The target is an RNA polymerase sigma factor of the sigma-70 family from Leptospiraceae, one of the proteins that direct bacterial transcription to promoters. The site considered here is largely helical, with a hydrophobic patch bordered by loops and charged side chains.

The target sequence is: MNQTSYTPEEILELVKECGTGNENALQKFFDFFSQDIYNFPIRVFHLTEDDASDYYIYAFERLKSGKRFKSFVGKSSFKTWFFSVLRNLLIDWQRTKREVKTQTVSKVNQEGKEYSTIEDEPDKRADALAMALDASDQFQSVLSSIKMENRIVFKLSFIYYLHLDPEELHYIAEKTKRPLDEIQVEILKLREDLSDREEENLKMEDKITSLYLNILDLKEQKKQKAQGESVEAQYYKERLDHALAKKYEQRKKLIEKKQKGHFLVRTPYREIARILGISEGGVSVTLLRVLEKMQKKMHSVAGES

The starting design, a 65-residue minibinder with two helices, is: MIEAILAVLRELREQIREVRREIIESGSNDPELLETLRRLQQRYFAAFFLYVALVRRERRRRRRR

Predicted structure:
């Protein structure tokens, strides 16, 4: 039985025993937290599963003696302390990674997640999931209702995700008086160039997560260091409040950017204009109109009139 | 509902990342992997587009009160 919950007192006792080097306690700890260690680089830093496997081994080797557990004295929540330990180990691992030879680690498909059972509000989650899964079909229906020349502009803007039909490719070739093969090669090269931009979007997602972890850490420091009336406590309070406000604002700006769709990989207008032989202004106006039409029609997918 | 769609987007992104890694490691243009990637990318875009539309609708509702 992989336990579903430990009380704070049970965790504290387990960690104390790990600190003494107790092998049964260490085995219990790793059995319970193994997936959290594996998932940490993936979910918090958006690294690959191959990296997570290498990180897990690195972290296990540094934690298996139990010595690091002695530093947990209960001044913070266990999760805050544990994630701080995992973050520090990840930073150290990344520093050494370049000197360690890189091997392609064959990834075993693991269905380590349990079959999920929705226990709280299954109807609401199931409804949202059904809307998301149906969105692709309704999206295609709405897109097919748009005039071909305008549809081409939209598809080129998001060509990393979308594909032009043979009719649309032929239309471009005819309109620009260029061979179809040349158009296809340009689109393939554009998709390859756009895949490089996905890493920048991954960095922005990583920063949203990293800022969240920083905020949790700063809140815990404030609880521990900024209590009371002393000059030192007031100094820490002022510094920590300022740092918190800064992190909140930074994270808010990135989330707003994501909510506006700016994390989607987009083709620069100049490239669309070049491929189609039209002005950038023409691209911009067409895209605005298509986006407005698409968004109105997609509201019906959300089940609202 | 927005939170459920965010969970779907996270899942799709992880699947896209996994398929892309398999394509790179194979060193070939496996038609099945490329088609799988294409389908995942289209699903991700459609779900993200819905997410943006829902966020915009929620903001308009808040302004009207």

All structures below are computed, and designs are judged by predicted interface scores, not by measured affinities. Each replacement is made in the binder, on the best design so far, and is compared with that design.

The first design has tryptophan in place of Met1, which rests against target Met131. Predicted binding is greatly reduced, and the binder can no longer be placed reliably. The rigid indole may be too bulky for a space that suits flexible methionine.

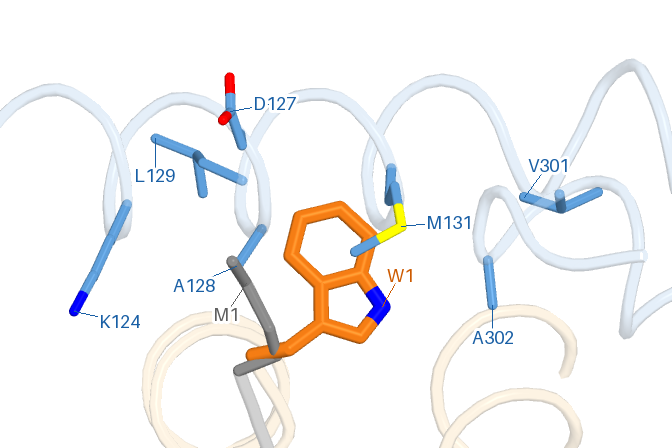
Tryptophan (orange) in place of binder Met1 (gray), overlaid on the earlier pose, with target Asp127, Ala128 and Met131 in blue. In every panel, a dashed line is a polar contact in that particular model; some don't hold up in repeat predictions, and the text doesn't count them.

Alanine is next tried in place of Phe48, a second-helix residue that touches target Lys258, Phe263 and Leu264. Predicted binding is essentially unchanged, and the replacement is not kept. Alanine still reaches target Phe263 and Leu264, while the binder shifts to meet target Asp127, Ala128 and Ala135. These gains may offset the missing ring and the packing lost elsewhere.

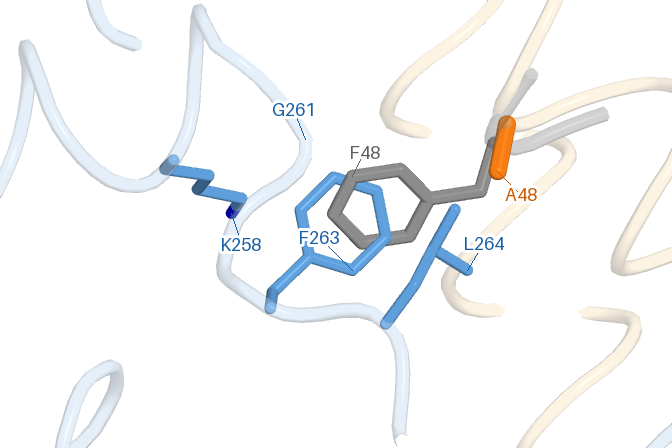
Alanine in place of binder Phe48, with target Lys258, Phe263 and Leu264.

Another design puts threonine in place of Leu50, which lies on the same helix against target Met131 and Met298. The score is about level, so leucine stays. Threonine retains only the contact with target Met298, suggesting that this position tolerates a smaller, uncharged side chain.

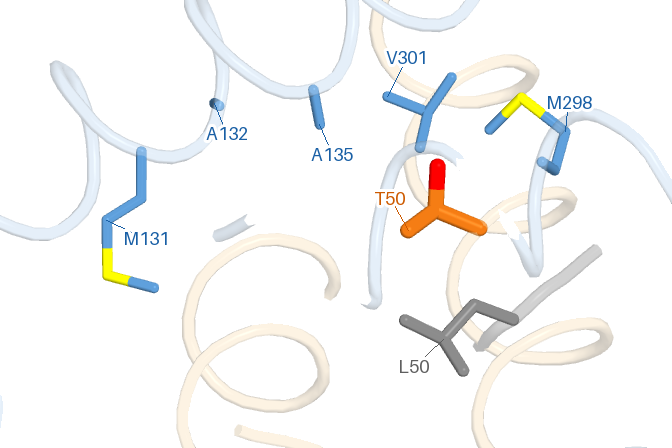
Threonine in place of binder Leu50, with target Met131 and Met298.

Tryptophan in place of Phe45 alters the middle of the second helix, where the phenyl ring sits among target Phe139, Phe154, Phe158, Tyr161, Leu162 and Leu264. The modelled interface deteriorates sharply, and no dependable pose emerges. This hydrophobic pocket probably lacks room for the larger ring system.

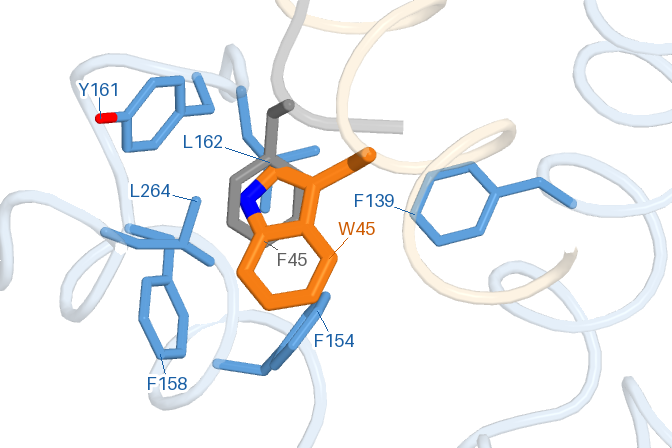
Tryptophan in place of binder Phe45, among target Phe139, Phe154, Phe158 and Tyr161.

Tryptophan in place of Phe48 enlarges the ring that meets target Lys258, Phe263 and Leu264. This design is inferior by the score. In a shifted pose, the indole keeps target Leu264 but exchanges the other partners for target Gly261, perhaps because it cannot lie as phenylalanine does.

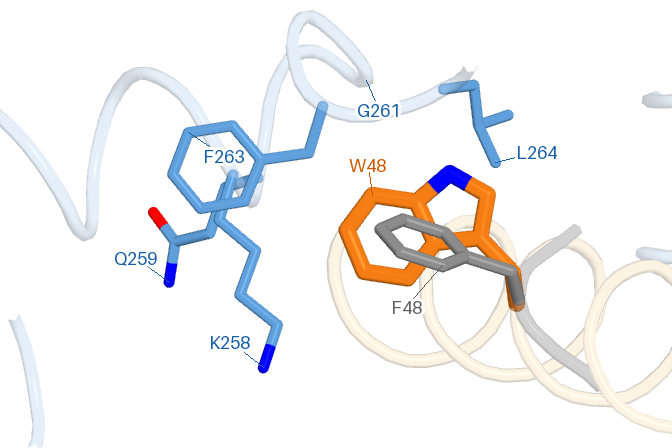
Tryptophan in place of binder Phe48, with target Lys258, Gly261, Phe263 and Leu264.

The next design has valine in place of Arg38, a second-helix residue that only grazes target His163. Predicted affinity falls. Valine packs against that histidine, but the binder moves and, despite gains elsewhere, loses packing on target Ala132, Gln295 and Gln259. A nonpolar, β-branched residue may be poorly suited to this helical position at the edge of the interface.

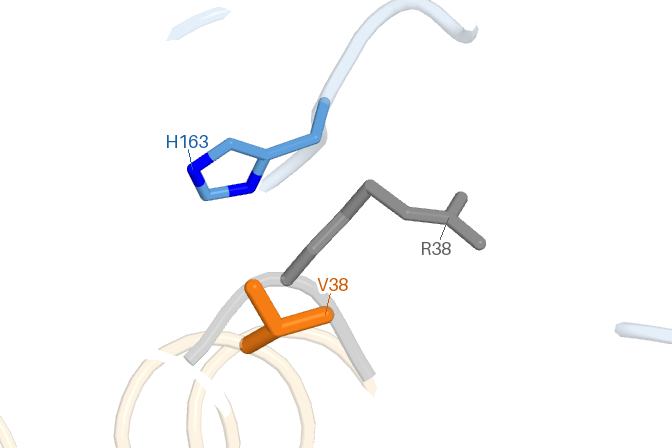
Valine in place of binder Arg38, beside target His163.

Histidine in place of Arg38 changes the same glancing contact with target His163. Predicted affinity holds roughly steady, and arginine is retained. The new ring merely brushes target Tyr161 and His163, consistent with a peripheral position that accepts another polar side chain.

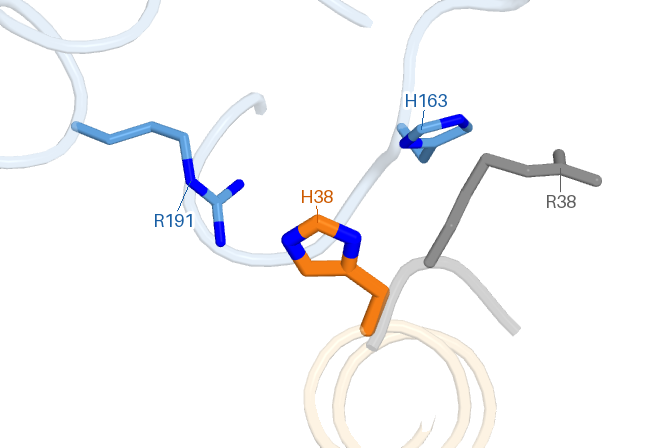
Histidine in place of binder Arg38, with target His163 and Arg191.

On the first helix, leucine is tried in place of Arg13, which forms a salt bridge with target Glu205 but also lies near the like charge of target Lys258. The replacement is predicted to impair binding severely, leaving no well-defined complex. Leucine cannot pair with glutamate, and that loss probably outweighs any relief from repulsion.

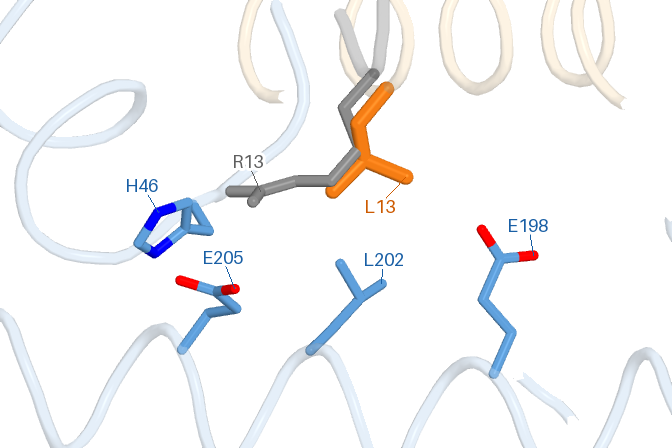
Leucine in place of binder Arg13, overlaid on the earlier pose, with target Glu198, Leu202 and Glu205.

Tryptophan in place of Glu11 changes a first-helix residue that has no consistent partner on the target. The modelled interface deteriorates. The indole reaches the target's own Phe45, Thr104 and Val105, while the binder loses its packing on target Ala132 and Lys260. Engaging this outlying surface may draw the binder out of position.

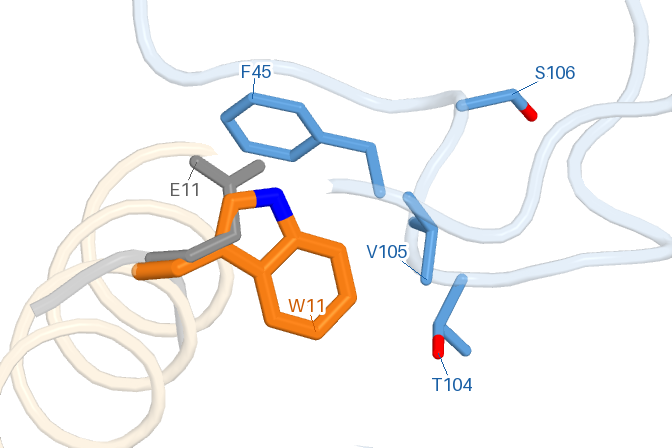
Tryptophan in place of binder Glu11, with the earlier binder overlaid on the new pose near target Phe45, Thr104 and Val105.

Leucine in place of Phe48 substitutes an aliphatic group for the ring beside target Lys258, Phe263 and Leu264. The design is far inferior by the score and yields no trustworthy pose. Given that alanine is tolerated here, the contacts do not explain this result.

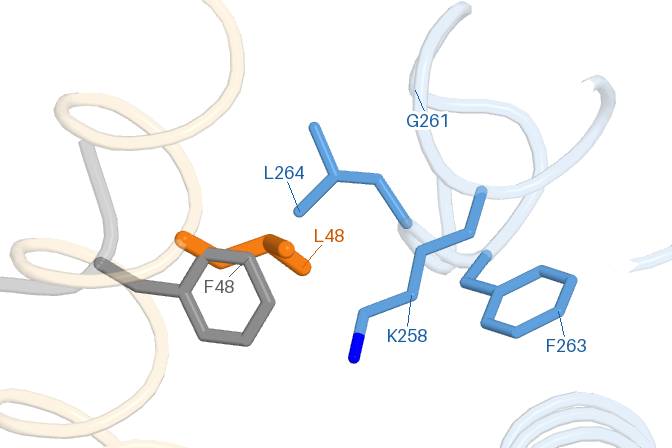
Leucine in place of binder Phe48, with target Lys258, Phe263 and Leu264.

Aspartate is then put in place of Phe45, the occupant of the pocket around target Phe139, Phe158 and Tyr161. Predicted affinity falls steeply, and the binder's placement becomes uncertain. The likely cause is the cost of stripping water from a carboxylate to bury it among hydrophobic side chains.

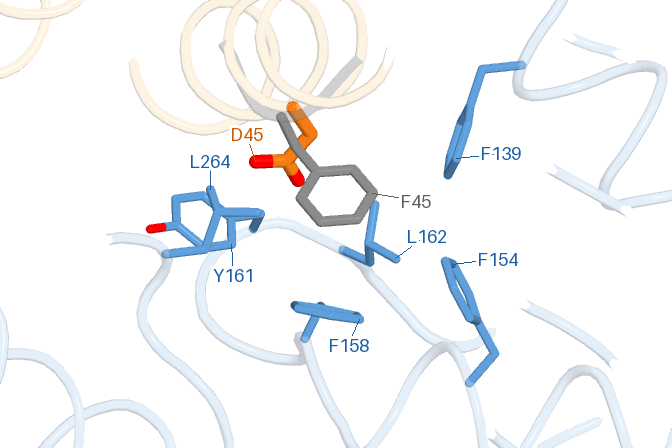
Aspartate in place of binder Phe45, overlaid on the earlier pose, among target Phe139, Phe158 and Tyr161.

Aspartate in place of Leu50 changes the side chain lying against target Met131 and Met298. Predicted binding is much reduced, with no reliable arrangement of the two chains. Since threonine is accepted, the difficulty is probably a full charge beside the methionines rather than smaller size.

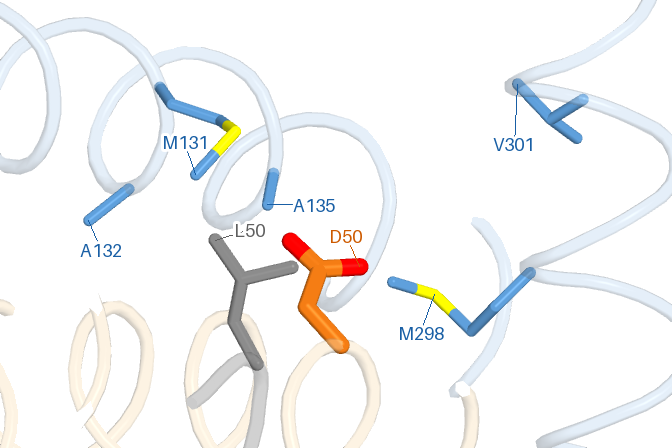
Aspartate in place of binder Leu50, with target Met131, Ala135 and Met298.

Another design has leucine in place of Phe45, whose ring contacts target Phe139, Phe154, Phe158, Tyr161, Leu162 and Leu264. The modelled interface improves greatly, and this becomes the best design so far. Leucine keeps all these partners except target Phe154. The binder also shifts, bringing its Met1, Ala4 and Ile5 against target Asp127, Lys124 and Ala128, respectively, while giving up packing on target Ala132, Lys260 and Gln295. A smaller side chain that remains hydrophobic may let the helices settle more comfortably.

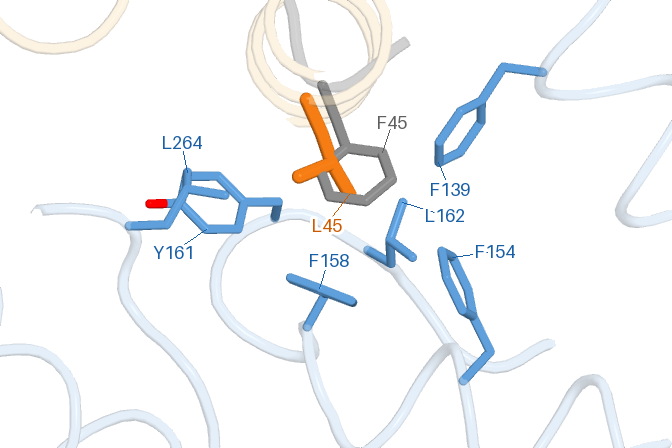
Leucine in place of binder Phe45, among target Phe139, Phe154, Phe158, Tyr161, Leu162 and Leu264.

With binder Leu45 carried forward, phenylalanine is tried in place of Gln42, which sits one helical turn away, hydrogen-bonds to target Ser136 and touches target Phe139 and Leu162. Predicted affinity rises, and this replacement is also kept. The ring packs against target Ser136, Phe139, Gln140 and Leu162. Elsewhere, binder Arg60 gains a hydrogen bond to target His299, and binder Ala4 leaves target Lys124. Covering more nonpolar surface at the pocket's rim probably more than repays the lost bond to serine.

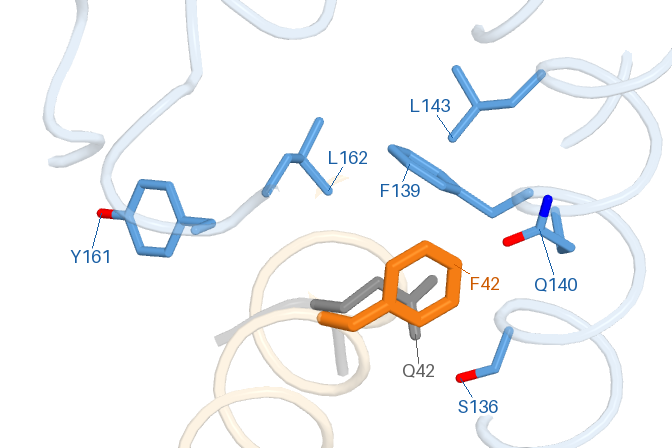
Phenylalanine in place of binder Gln42, with target Ser136, Phe139, Gln140 and Leu162.

On the binder carrying Phe42 and Leu45, tryptophan is put in place of Tyr51, a second-helix residue now resting on target Gln259. Predicted binding is about the same, so tyrosine remains. The indole adds target Ile255 and Lys258 as partners, and in the shifted pose binder Tyr44 hydrogen-bonds to that lysine. Why the broader contact brings no clear benefit is not evident from the structure.

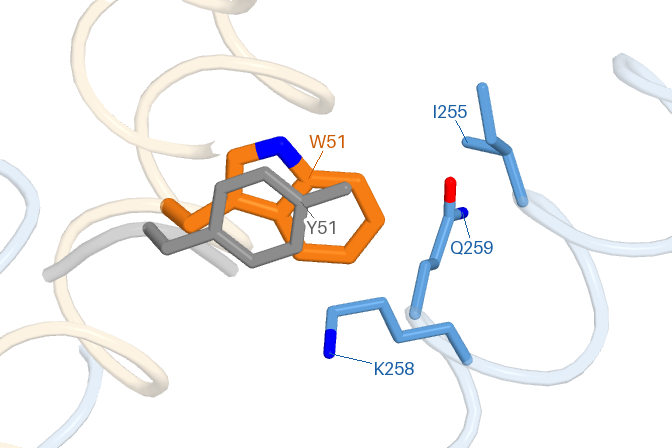
Tryptophan in place of binder Tyr51, with target Ile255, Lys258 and Gln259.

Histidine is tried in place of Phe48, which touches target Gly261 and Leu264 in the best design so far. The two designs are comparable by the score, and phenylalanine stays. Histidine keeps only the contact with target Leu264, suggesting that the one with glycine contributes little.

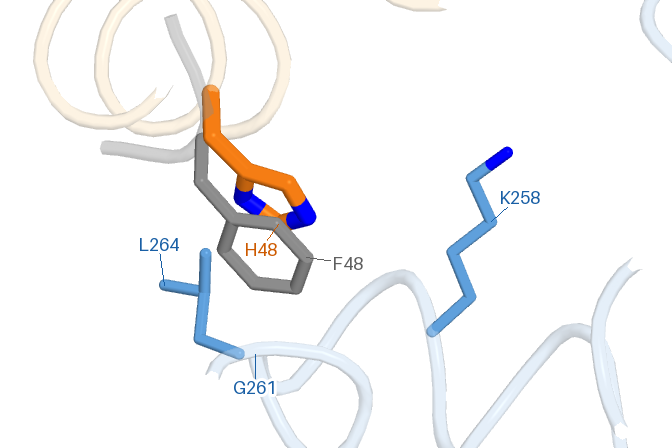
Histidine in place of binder Phe48, with target Lys258, Gly261 and Leu264.

The best design overall therefore has phenylalanine in place of Gln42 and leucine in place of Phe45. It is far superior to the starting design by the score, and its interface is predicted with confidence.

Its sequence is: MIEAILAVLRELREQIREVRREIIESGSNDPELLETLRRLQFRYLAAFFLYVALVRRERRRRRRR

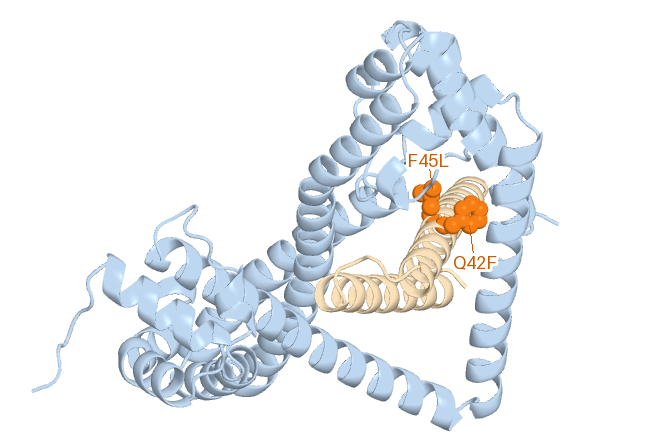
The whole final complex, with the target in pale blue, the binder in pale orange and binder Phe42 and Leu45 as orange spheres.

For this target, the predictions favor a helix that covers the hydrophobic patch without overfilling it. Binder position 45 does best with a medium-sized nonpolar side chain, leucine, and position 42 with phenylalanine over target Phe139 and Leu162. Binder Phe49, never varied, extends this core in the model towards target Leu291, Met294 and Met298, and binder position 50 accepts uncharged leucine or threonine. Around the core, the predictions favor keeping binder Arg13, which in the final complex pairs with target Glu198 and Glu205, along with flexible Met1 and a polar residue at position 38.

On the binder, the predictions disfavor aspartate at 45 or 50, tryptophan at 1, 11, 45 or 48, leucine at 13 or 48, and valine at 38. Position 48 follows no simple size rule, since it accepts phenylalanine, alanine and histidine, and a larger ring at 51 adds contacts without a clear predicted gain.